Designing an antibody Fv against a Penaeus homeobox protein

This site asks a binder to handle opposite charges and greasy side chains on one largely helical surface. Covering a charged group strips away its water, a cost that a polar partner must repay. The target is the putative homeobox protein PKNOX2-like from Penaeus, possibly a single domain of it.

Target sequence: MNASLSASDSRRRTHQHPREAIEVLTAWLTEHRDHPYPDDDQKASLVRRTGLSTQQVGHWFTNARRRLLPKLRADLTKE

Starting Fv: VH: QVQLQQSGTELKKPGASVKISCKATGYNFLVYRTEWIKQRPGHGLEWIGEIRELVGEINYNENFKGKATFTANTSSNTVYMQLSSLTSEDSAVYYCARRSFIEPETYWGQGTLVTVSA VL: DIVMTQSQKFMSTSVGDRVSVTCKASQNVGNYLAWYQEKPGQSPKTLIYSTTTRASGVPDRFTGSASGTDFTLTITNVQSEDLAEYFCQQYDSIPFTFGGGTKLEIK

Backbone model:
């Protein structure tokens, strides 16, 4: 079975580059550092933008709130 | 205005170490990746590695493991690269650069010349 | 490691001409390809990122394109200030390797 693909699709990926995905999540965390808990709609949007599963996004935030958020908050108080 | 300001020219003897600084202004290096690049005449540009301080991520090119070490000072918005056990092969211009995958326009420091000579 | 090949090490052209600098990746790098310009005595400057996107302040006479793993930087209406070395870089997989460079001389 041959599926035809156009030449313009040669660089197409099923999922976003892993580093782009992580940067999308990090930017969201930075922007929402005062309330770093995505609601269901926000999580669904992040799942779509990153190509990660709902579980992967949830796990990332659980870890990030513990590991990253203190650094982000401390940086802001320094200017 | 995004700027990366590097420390000045270094003249070193074989076996010494050198530490090059890269101070970021106009952005917070904590959330961006900082890359290091080596440029020697006749050898083009070599990617040394990257650091992203926010997540504690450091990746070295295998060719530079044991040679280069990255550190950072978050209060001064500065990344450092130390080169150990210098030889003439380490004589080069070294650049730092900002890398982002969601803002992919890369900004380069002005370069730091390191000369290793007996 | 992904090898980036710029087969033309040296190119000579004239003001007003059109020139194409080529770069071939040893494997698929998606659109994670950048072009840099290094003028004599200056640090590298980003011209193109994401294969086709011009960096801030870059004139529209610089364009990037691709066909599979073959990447091209095209300079139209070449100006004397375009005297530089041009490098490609893939940033899909670490180490983020560079092409060997193409030195453009303006007659």
């Amino acid at each position: 079975m041959n599926a035809s693909l156009s030449a313009s699709d040669s660089r197409r990926r099923t999922h976003q580059h892993p580093r782009e995905a992580i940067e999308v999540l990090t930017a969201w965390l930075t922007e929402h550092r005062d309330h770093p808990y995505p609601d269901d709609d926000q999580k669904a949007s992040l799942v779509r933008r990153t190509g990660l599963s709902t579980q992967q996004v949830g796990h990332w935030f659980t870890n990030a709130r513990r590991r990253l958020l203190p650094k982000l908050r401390a940086d802001l108080t320094k200017e | 205005q995004v700027q990366l300001q590097q420390s000045g020219t270094e003249l070193k003897k074989p076996g010494a170490s050198v530490k090059i600084s890269c101070k970021a202004t106009g952005y917070n290096f904590l959330v961006y990746r900082t890359e290091w690049i080596k440029q020697r005449p006749g050898h083009g540009l070599e990617w040394i590695g990257e650091i992203r301080e926010l997540v504690g991520e450091i990746n070295y090119n295998e060719n530079f493991k044991g040679k280069a070490t990255f550190t950072a000072n978050t209060s001064s918005n500065t990344v450092y690269m130390q080169l150990s056990s210098l030889t003439s092969e380490d004589s080069a211009v070294y650049y730092c650069a900002r890398r982002s995958f969601i803002e992919p326009e890369t900004y380069w420091g002005q370069g730091t010349l390191v000369t290793v000579s007996a | 490691d992904i090898v980036m090949t710029q087969s033309q090490k040296f190119m000579s052209t004239s003001v007003g001409d059109r020139v194409s600098v080529t770069c071939k990746a040893s494997q698929n790098v998606g659109n994670y390809l950048a072009w840099y310009q290094e003028k004599p005595g200056q640090s590298p400057k980003t011209l193109i990122y994401s294969t086709t996107t011009r960096a801030s302040g870059v004139p529209d006479r610089f364009t990037g394109s691709a066909s599979g793993t073959d990447f091209t930087l095209t300079i139209t209406n070449v100006q004397s200030e375009d005297l530089a070395e041009y490098f490609c870089q893939q940033y899909d997989s670490i180490p983020f390797t560079f092409g060997g460079g193409t030195k453009l001389e303006i007659k």

All structures and effects on binding here are computed predictions, not measurements. Binder residues are marked HC (heavy chain) or LC (light chain), and unmarked residues belong to the target. Numbering runs sequentially along each chain. Each mutant is made from, and compared with, the best design so far, called the reference.

HC Phe101, in CDR-H3, rests against His17, Arg19, Glu20 and Glu23, and its backbone hydrogen-bonds to Glu23. If the binder carried HC Phe101Leu, would predicted binding get stronger?

Result: No, it would weaken greatly. No reliable pose emerges, so a need for the broad aromatic ring is only an inference.

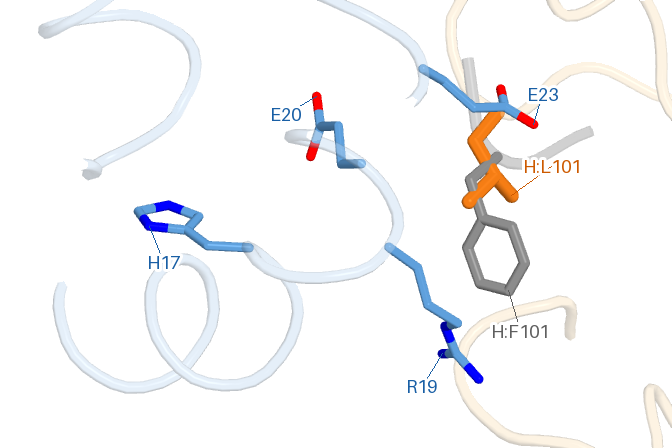
HC Phe101Leu beside His17, Arg19, Glu20 and Glu23, with the old side chain gray, the new one orange and target residues blue. Here and below, any dashes link polar atoms that lie close in one sampled model; the text goes by what most predictions agree on, which may be fewer bonds.

HC Ser100 hydrogen-bonds to Glu23. Good or bad for predicted binding: HC Ser100Thr?

Result: Very bad. The binder cannot be placed with confidence. Threonine keeps a hydroxyl, so its extra methyl group may be hard to accommodate.

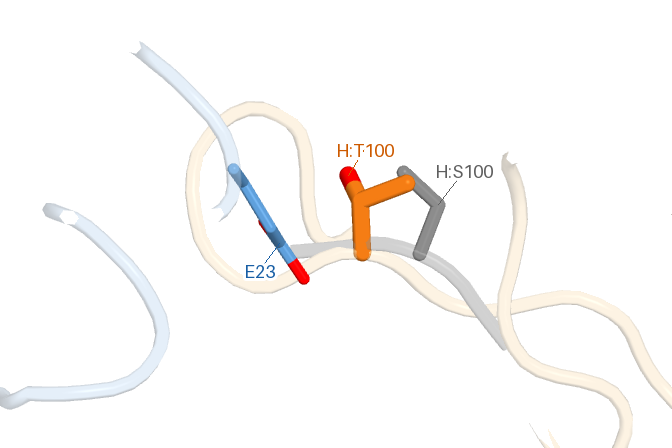
HC Ser100Thr beside Glu23.

LC Phe96, in CDR-L3, lies against Arg19. What is the predicted verdict on LC Phe96Tyr?

Result: Detrimental. A hydrogen bond to Arg19 replaces the packing. In this setting, the bond may not repay the cost of taking a hydroxyl out of water.

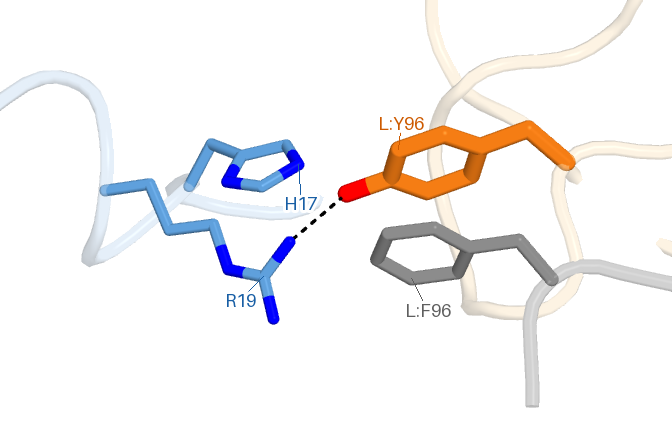
LC Phe96Tyr with His17 and Arg19.

HC Glu57, in CDR-H2, only grazes Arg19. Is modelled binding gained or reduced with HC Glu57Leu?

Result: Sharply reduced, with no dependable pose. Charges act at a distance, so the glutamate may help balance Arg19 despite little direct contact.

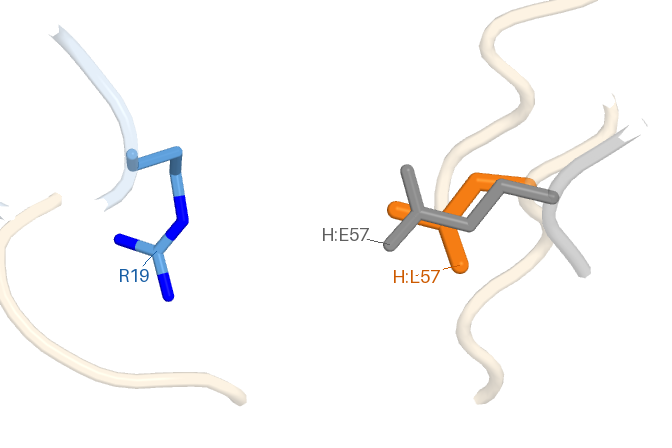
HC Glu57Leu near Arg19.

HC Ile102 presses against Glu23 and hydrogen-bonds to it through the backbone, while LC Val29 has no consistent target contact. Would HC Ile102Val with LC Val29Ile strengthen predicted binding?

Result: No, it would weaken greatly. The pose is too uncertain to explain why, and neither swap can be blamed alone.

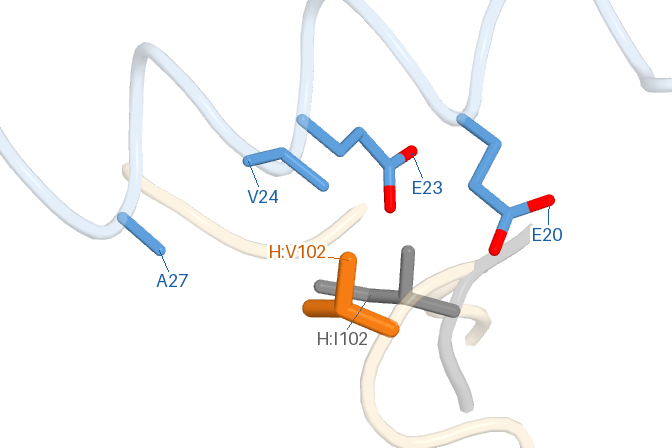
HC Ile102Val with Glu20, Glu23, Val24 and Ala27.

HC Ser100 and HC Ile102 both hydrogen-bond to Glu23. Good or bad for computed binding: HC Ser100Asp with HC Ile102Phe?

Result: Very bad, again without a trustworthy pose. Aspartate could repel Glu23 and phenylalanine could crowd the helix, but their effects cannot be separated.

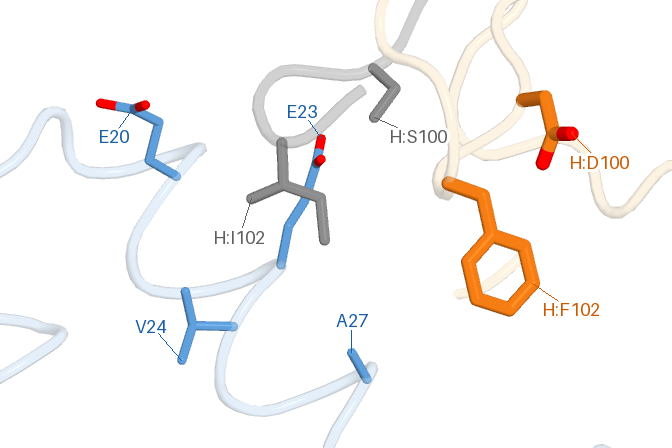
HC Ser100Asp and HC Ile102Phe, laid onto the reference's pose, with Glu20, Glu23, Val24 and Ala27.

HC Val55 sits against Leu68, and LC Ile94 brushes Arg19. What is the predicted verdict on HC Val55Tyr with LC Ile94Leu?

Result: Beneficial, and this mutant becomes the reference. The tyrosine keeps the Leu68 contact, reaches Ile22 and hydrogen-bonds to Thr26, while LC Leu94 still only brushes Arg19. A hydroxyl-tipped ring plausibly suits this partly greasy, partly polar patch, although neither swap is tested alone.

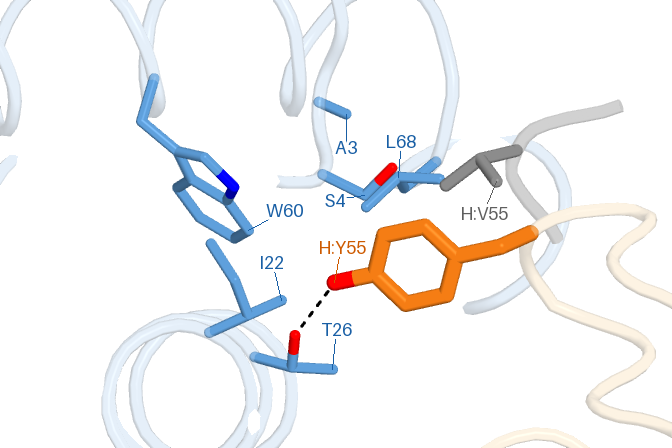
HC Val55Tyr among Ala3, Ser4, Ile22, Thr26, Trp60 and Leu68.

HC Gly56 makes only faint contact with Lys71. Is predicted binding gained or reduced with HC Gly56Asp?

Result: Gained, and the swap joins the reference. The aspartate forms a salt bridge with Lys71, which probably outweighs the loss of a backbone hydrogen bond from HC Leu54 to that lysine.

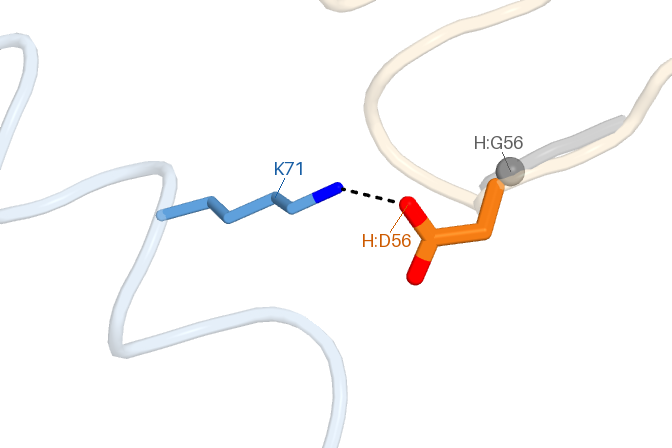
HC Gly56Asp beside Lys71.

HC Ser100 hydrogen-bonds to Glu23, and LC Asn28, in CDR-L1, skims Arg11. If the binder carried HC Ser100Ile and LC Asn28Asp, would modelled binding get stronger?

Result: No, it would be far weaker. LC Asp28 forms a salt bridge with Arg13, HC Ile102 reaches Val24 and the LC Tyr91 backbone bonds to His17, but HC Ile100 scarcely meets Glu23. Losing the small serine is the likely cause, consistent with the earlier swaps there, though this pair does not isolate it.

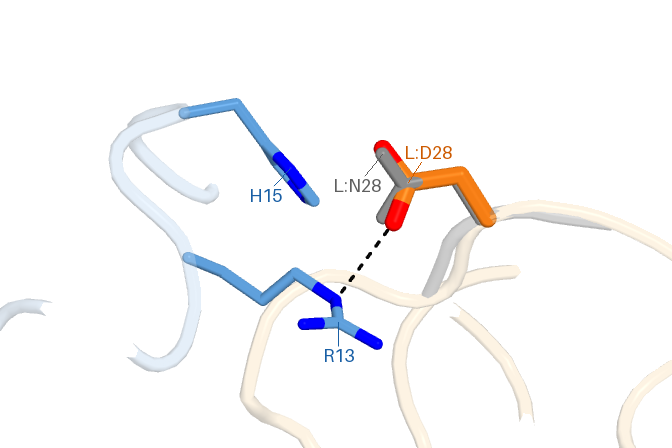
LC Asn28Asp with Arg13 and His15, the old binder laid onto the new pose.

HC Ile102 now leans on Glu20 as well as Glu23, and LC Asn28 hardly reaches Arg11. Good or bad for predicted binding: HC Ile102Val with LC Asn28Glu?

Result: Very bad. The valine keeps the packing and backbone bond to Glu23 but trades Glu20 for Val24, while LC Glu28 stays at the fringe of Arg11. Both mutants containing this valine fare poorly, suggesting that isoleucine's extra carbon matters, although each carries another swap.

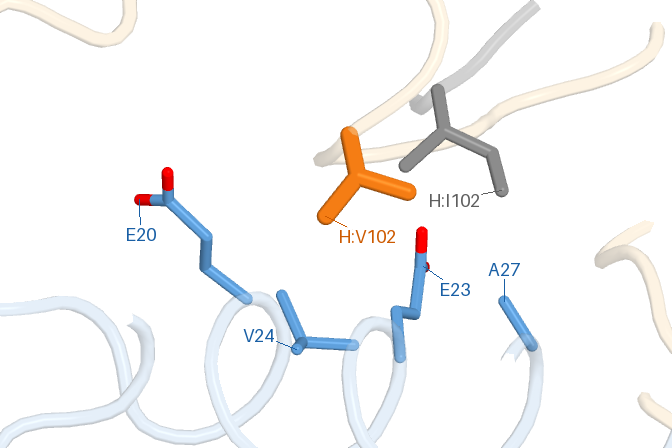
HC Ile102Val facing Glu20, Glu23, Val24 and Ala27.

HC Arg52, in CDR-H2, makes glancing contact with Ile22 and Glu23. What is the computed verdict on HC Arg52Leu?

Result: Beneficial, and it is carried into the reference. The leucine merely grazes Ala3, but HC Tyr55 gains packing against Asn2 and Ala3, and HC Ile102 against Val24. HC Arg33 loses its salt bridge to Glu23. Removing a long, charged side chain may let its neighbors settle closer to the target.

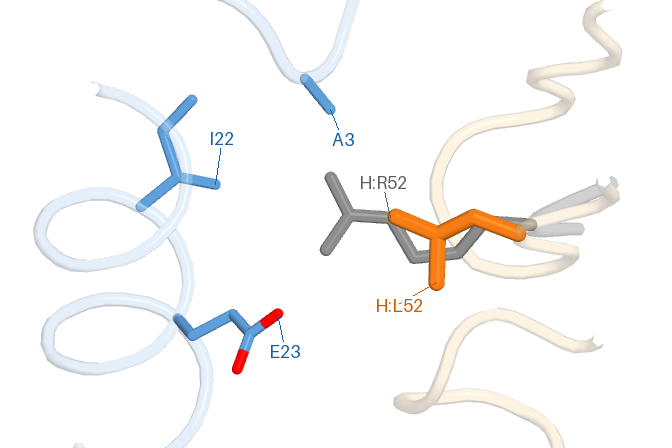
HC Arg52Leu with Ala3, Ile22 and Glu23.

HC Phe101 still spans His17, Arg19, Glu20 and Glu23. Is predicted binding gained or reduced with HC Phe101Leu in this reference?

Result: Reduced. Leucine keeps the same partners, yet HC Ile102 and LC Tyr32 lose interactions with Glu20, and HC Tyr55 loses Ala3. The ring may help hold the surrounding interface in place.

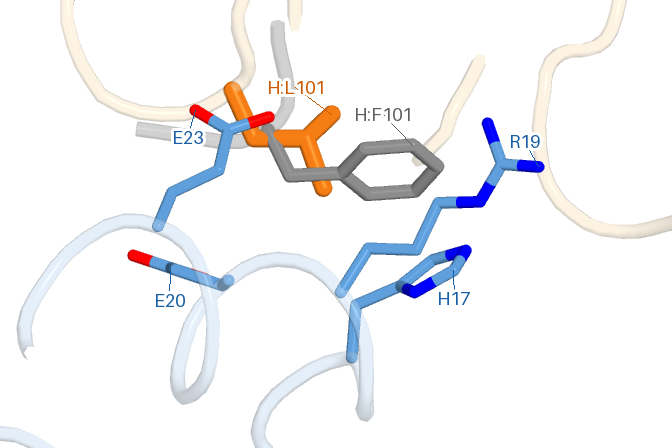
HC Phe101Leu among His17, Arg19, Glu20 and Glu23.

If HC Phe101Ser replaced that same ring, with its contacts along this stretch of the target, would predicted binding get stronger?

Result: No, it would weaken greatly. Serine touches Arg19 and Glu20 and keeps the backbone bond, but no longer packs against His17 or Glu23. HC Tyr55 loses Asn2 and Ala3, while HC Arg33 regains its bridge to Glu23. The decline from phenylalanine to leucine to serine suggests that this position needs a broad nonpolar surface.

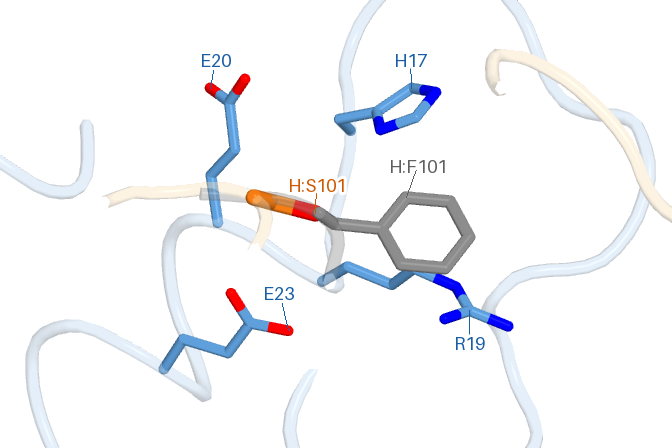
HC Phe101Ser among His17, Arg19, Glu20 and Glu23.

HC Asn28, in CDR-H1, hydrogen-bonds to Asp75. Good or bad for modelled binding: HC Asn28Ile?

Result: Neither, and the reference stands. Isoleucine gives up that bond and rests on Leu76. HC Glu53 loses its salt bridge to Lys71, and HC Tyr55 its contacts with Asn2 and Ala3. The new packing may roughly offset these losses.

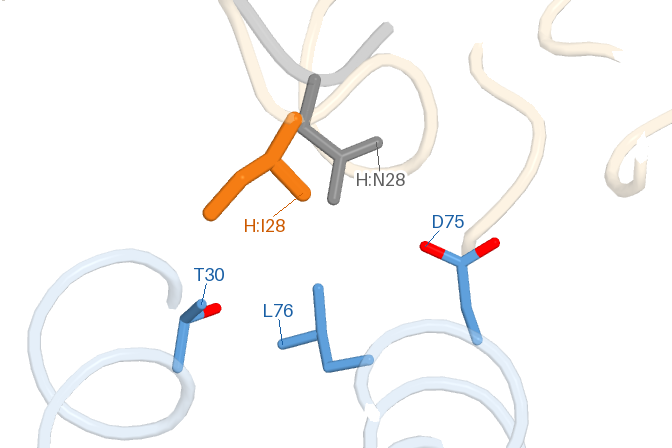
HC Asn28Ile with Thr30, Asp75 and Leu76.

HC Asn28 bonds to Asp75, and LC Phe96 now only skims Arg19. What is the predicted verdict on HC Asn28Ile with LC Phe96Tyr?

Result: Neutral, and neither swap is kept. The Leu76 contact and the previous mutant's losses recur. LC Tyr96 hydrogen-bonds to Arg19, which also gains a salt bridge from HC Glu57 and packing from LC Leu94. The tyrosine's earlier penalty is not evident, perhaps because there is now little phenylalanine packing to lose.

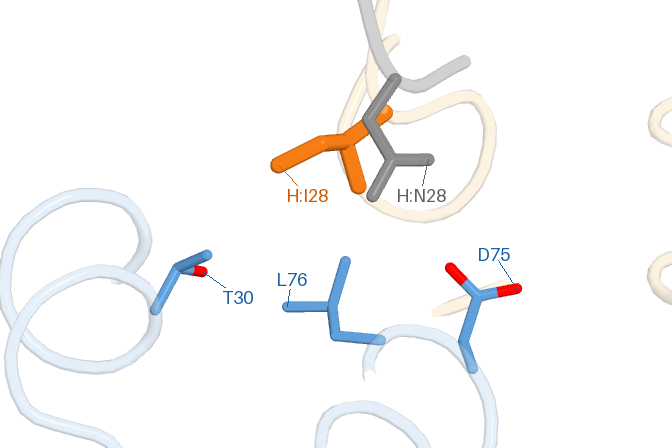
HC Asn28Ile in the double mutant, near Thr30, Asp75 and Leu76.

The best design overall carries HC Arg52Leu, HC Val55Tyr, HC Gly56Asp and LC Ile94Leu. It is predicted to bind far better than the start, with a confidently modelled interface.

Final Fv: VH: QVQLQQSGTELKKPGASVKISCKATGYNFLVYRTEWIKQRPGHGLEWIGEILELYDEINYNENFKGKATFTANTSSNTVYMQLSSLTSEDSAVYYCARRSFIEPETYWGQGTLVTVSA VL: DIVMTQSQKFMSTSVGDRVSVTCKASQNVGNYLAWYQEKPGQSPKTLIYSTTTRASGVPDRFTGSASGTDFTLTITNVQSEDLAEYFCQQYDSLPFTFGGGTKLEIK

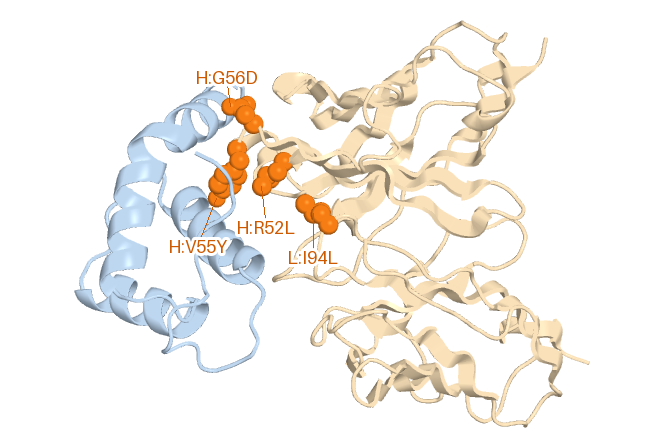
The whole final complex, with the target pale blue, the binder pale orange and side chains that differ from the start as orange spheres.

The predictions favor a CDR-H3 fitted closely around Glu23: a small hydroxyl at HC Ser100, an aromatic ring at HC Phe101 and, less certainly, the full side chain of HC Ile102. In CDR-H2 they favor leucine over arginine at HC position 52, and an acid at HC Asp56 to join HC Glu53 at Lys71. HC Leu54 and HC Tyr55 cover the nonpolar patch around Leu68, with the tyrosine also bonding to Thr26.

Near Arg19, the favored design keeps the acids HC Glu50 and HC Glu57, while LC Tyr32 and LC Asp92 hold His17. HC position 28 accepts either asparagine or isoleucine. The predictions argue against enlarging HC Ser100, shrinking HC Phe101 or making HC Glu57 greasy, and against assuming that an added hydrogen bond or salt bridge is enough to improve a design.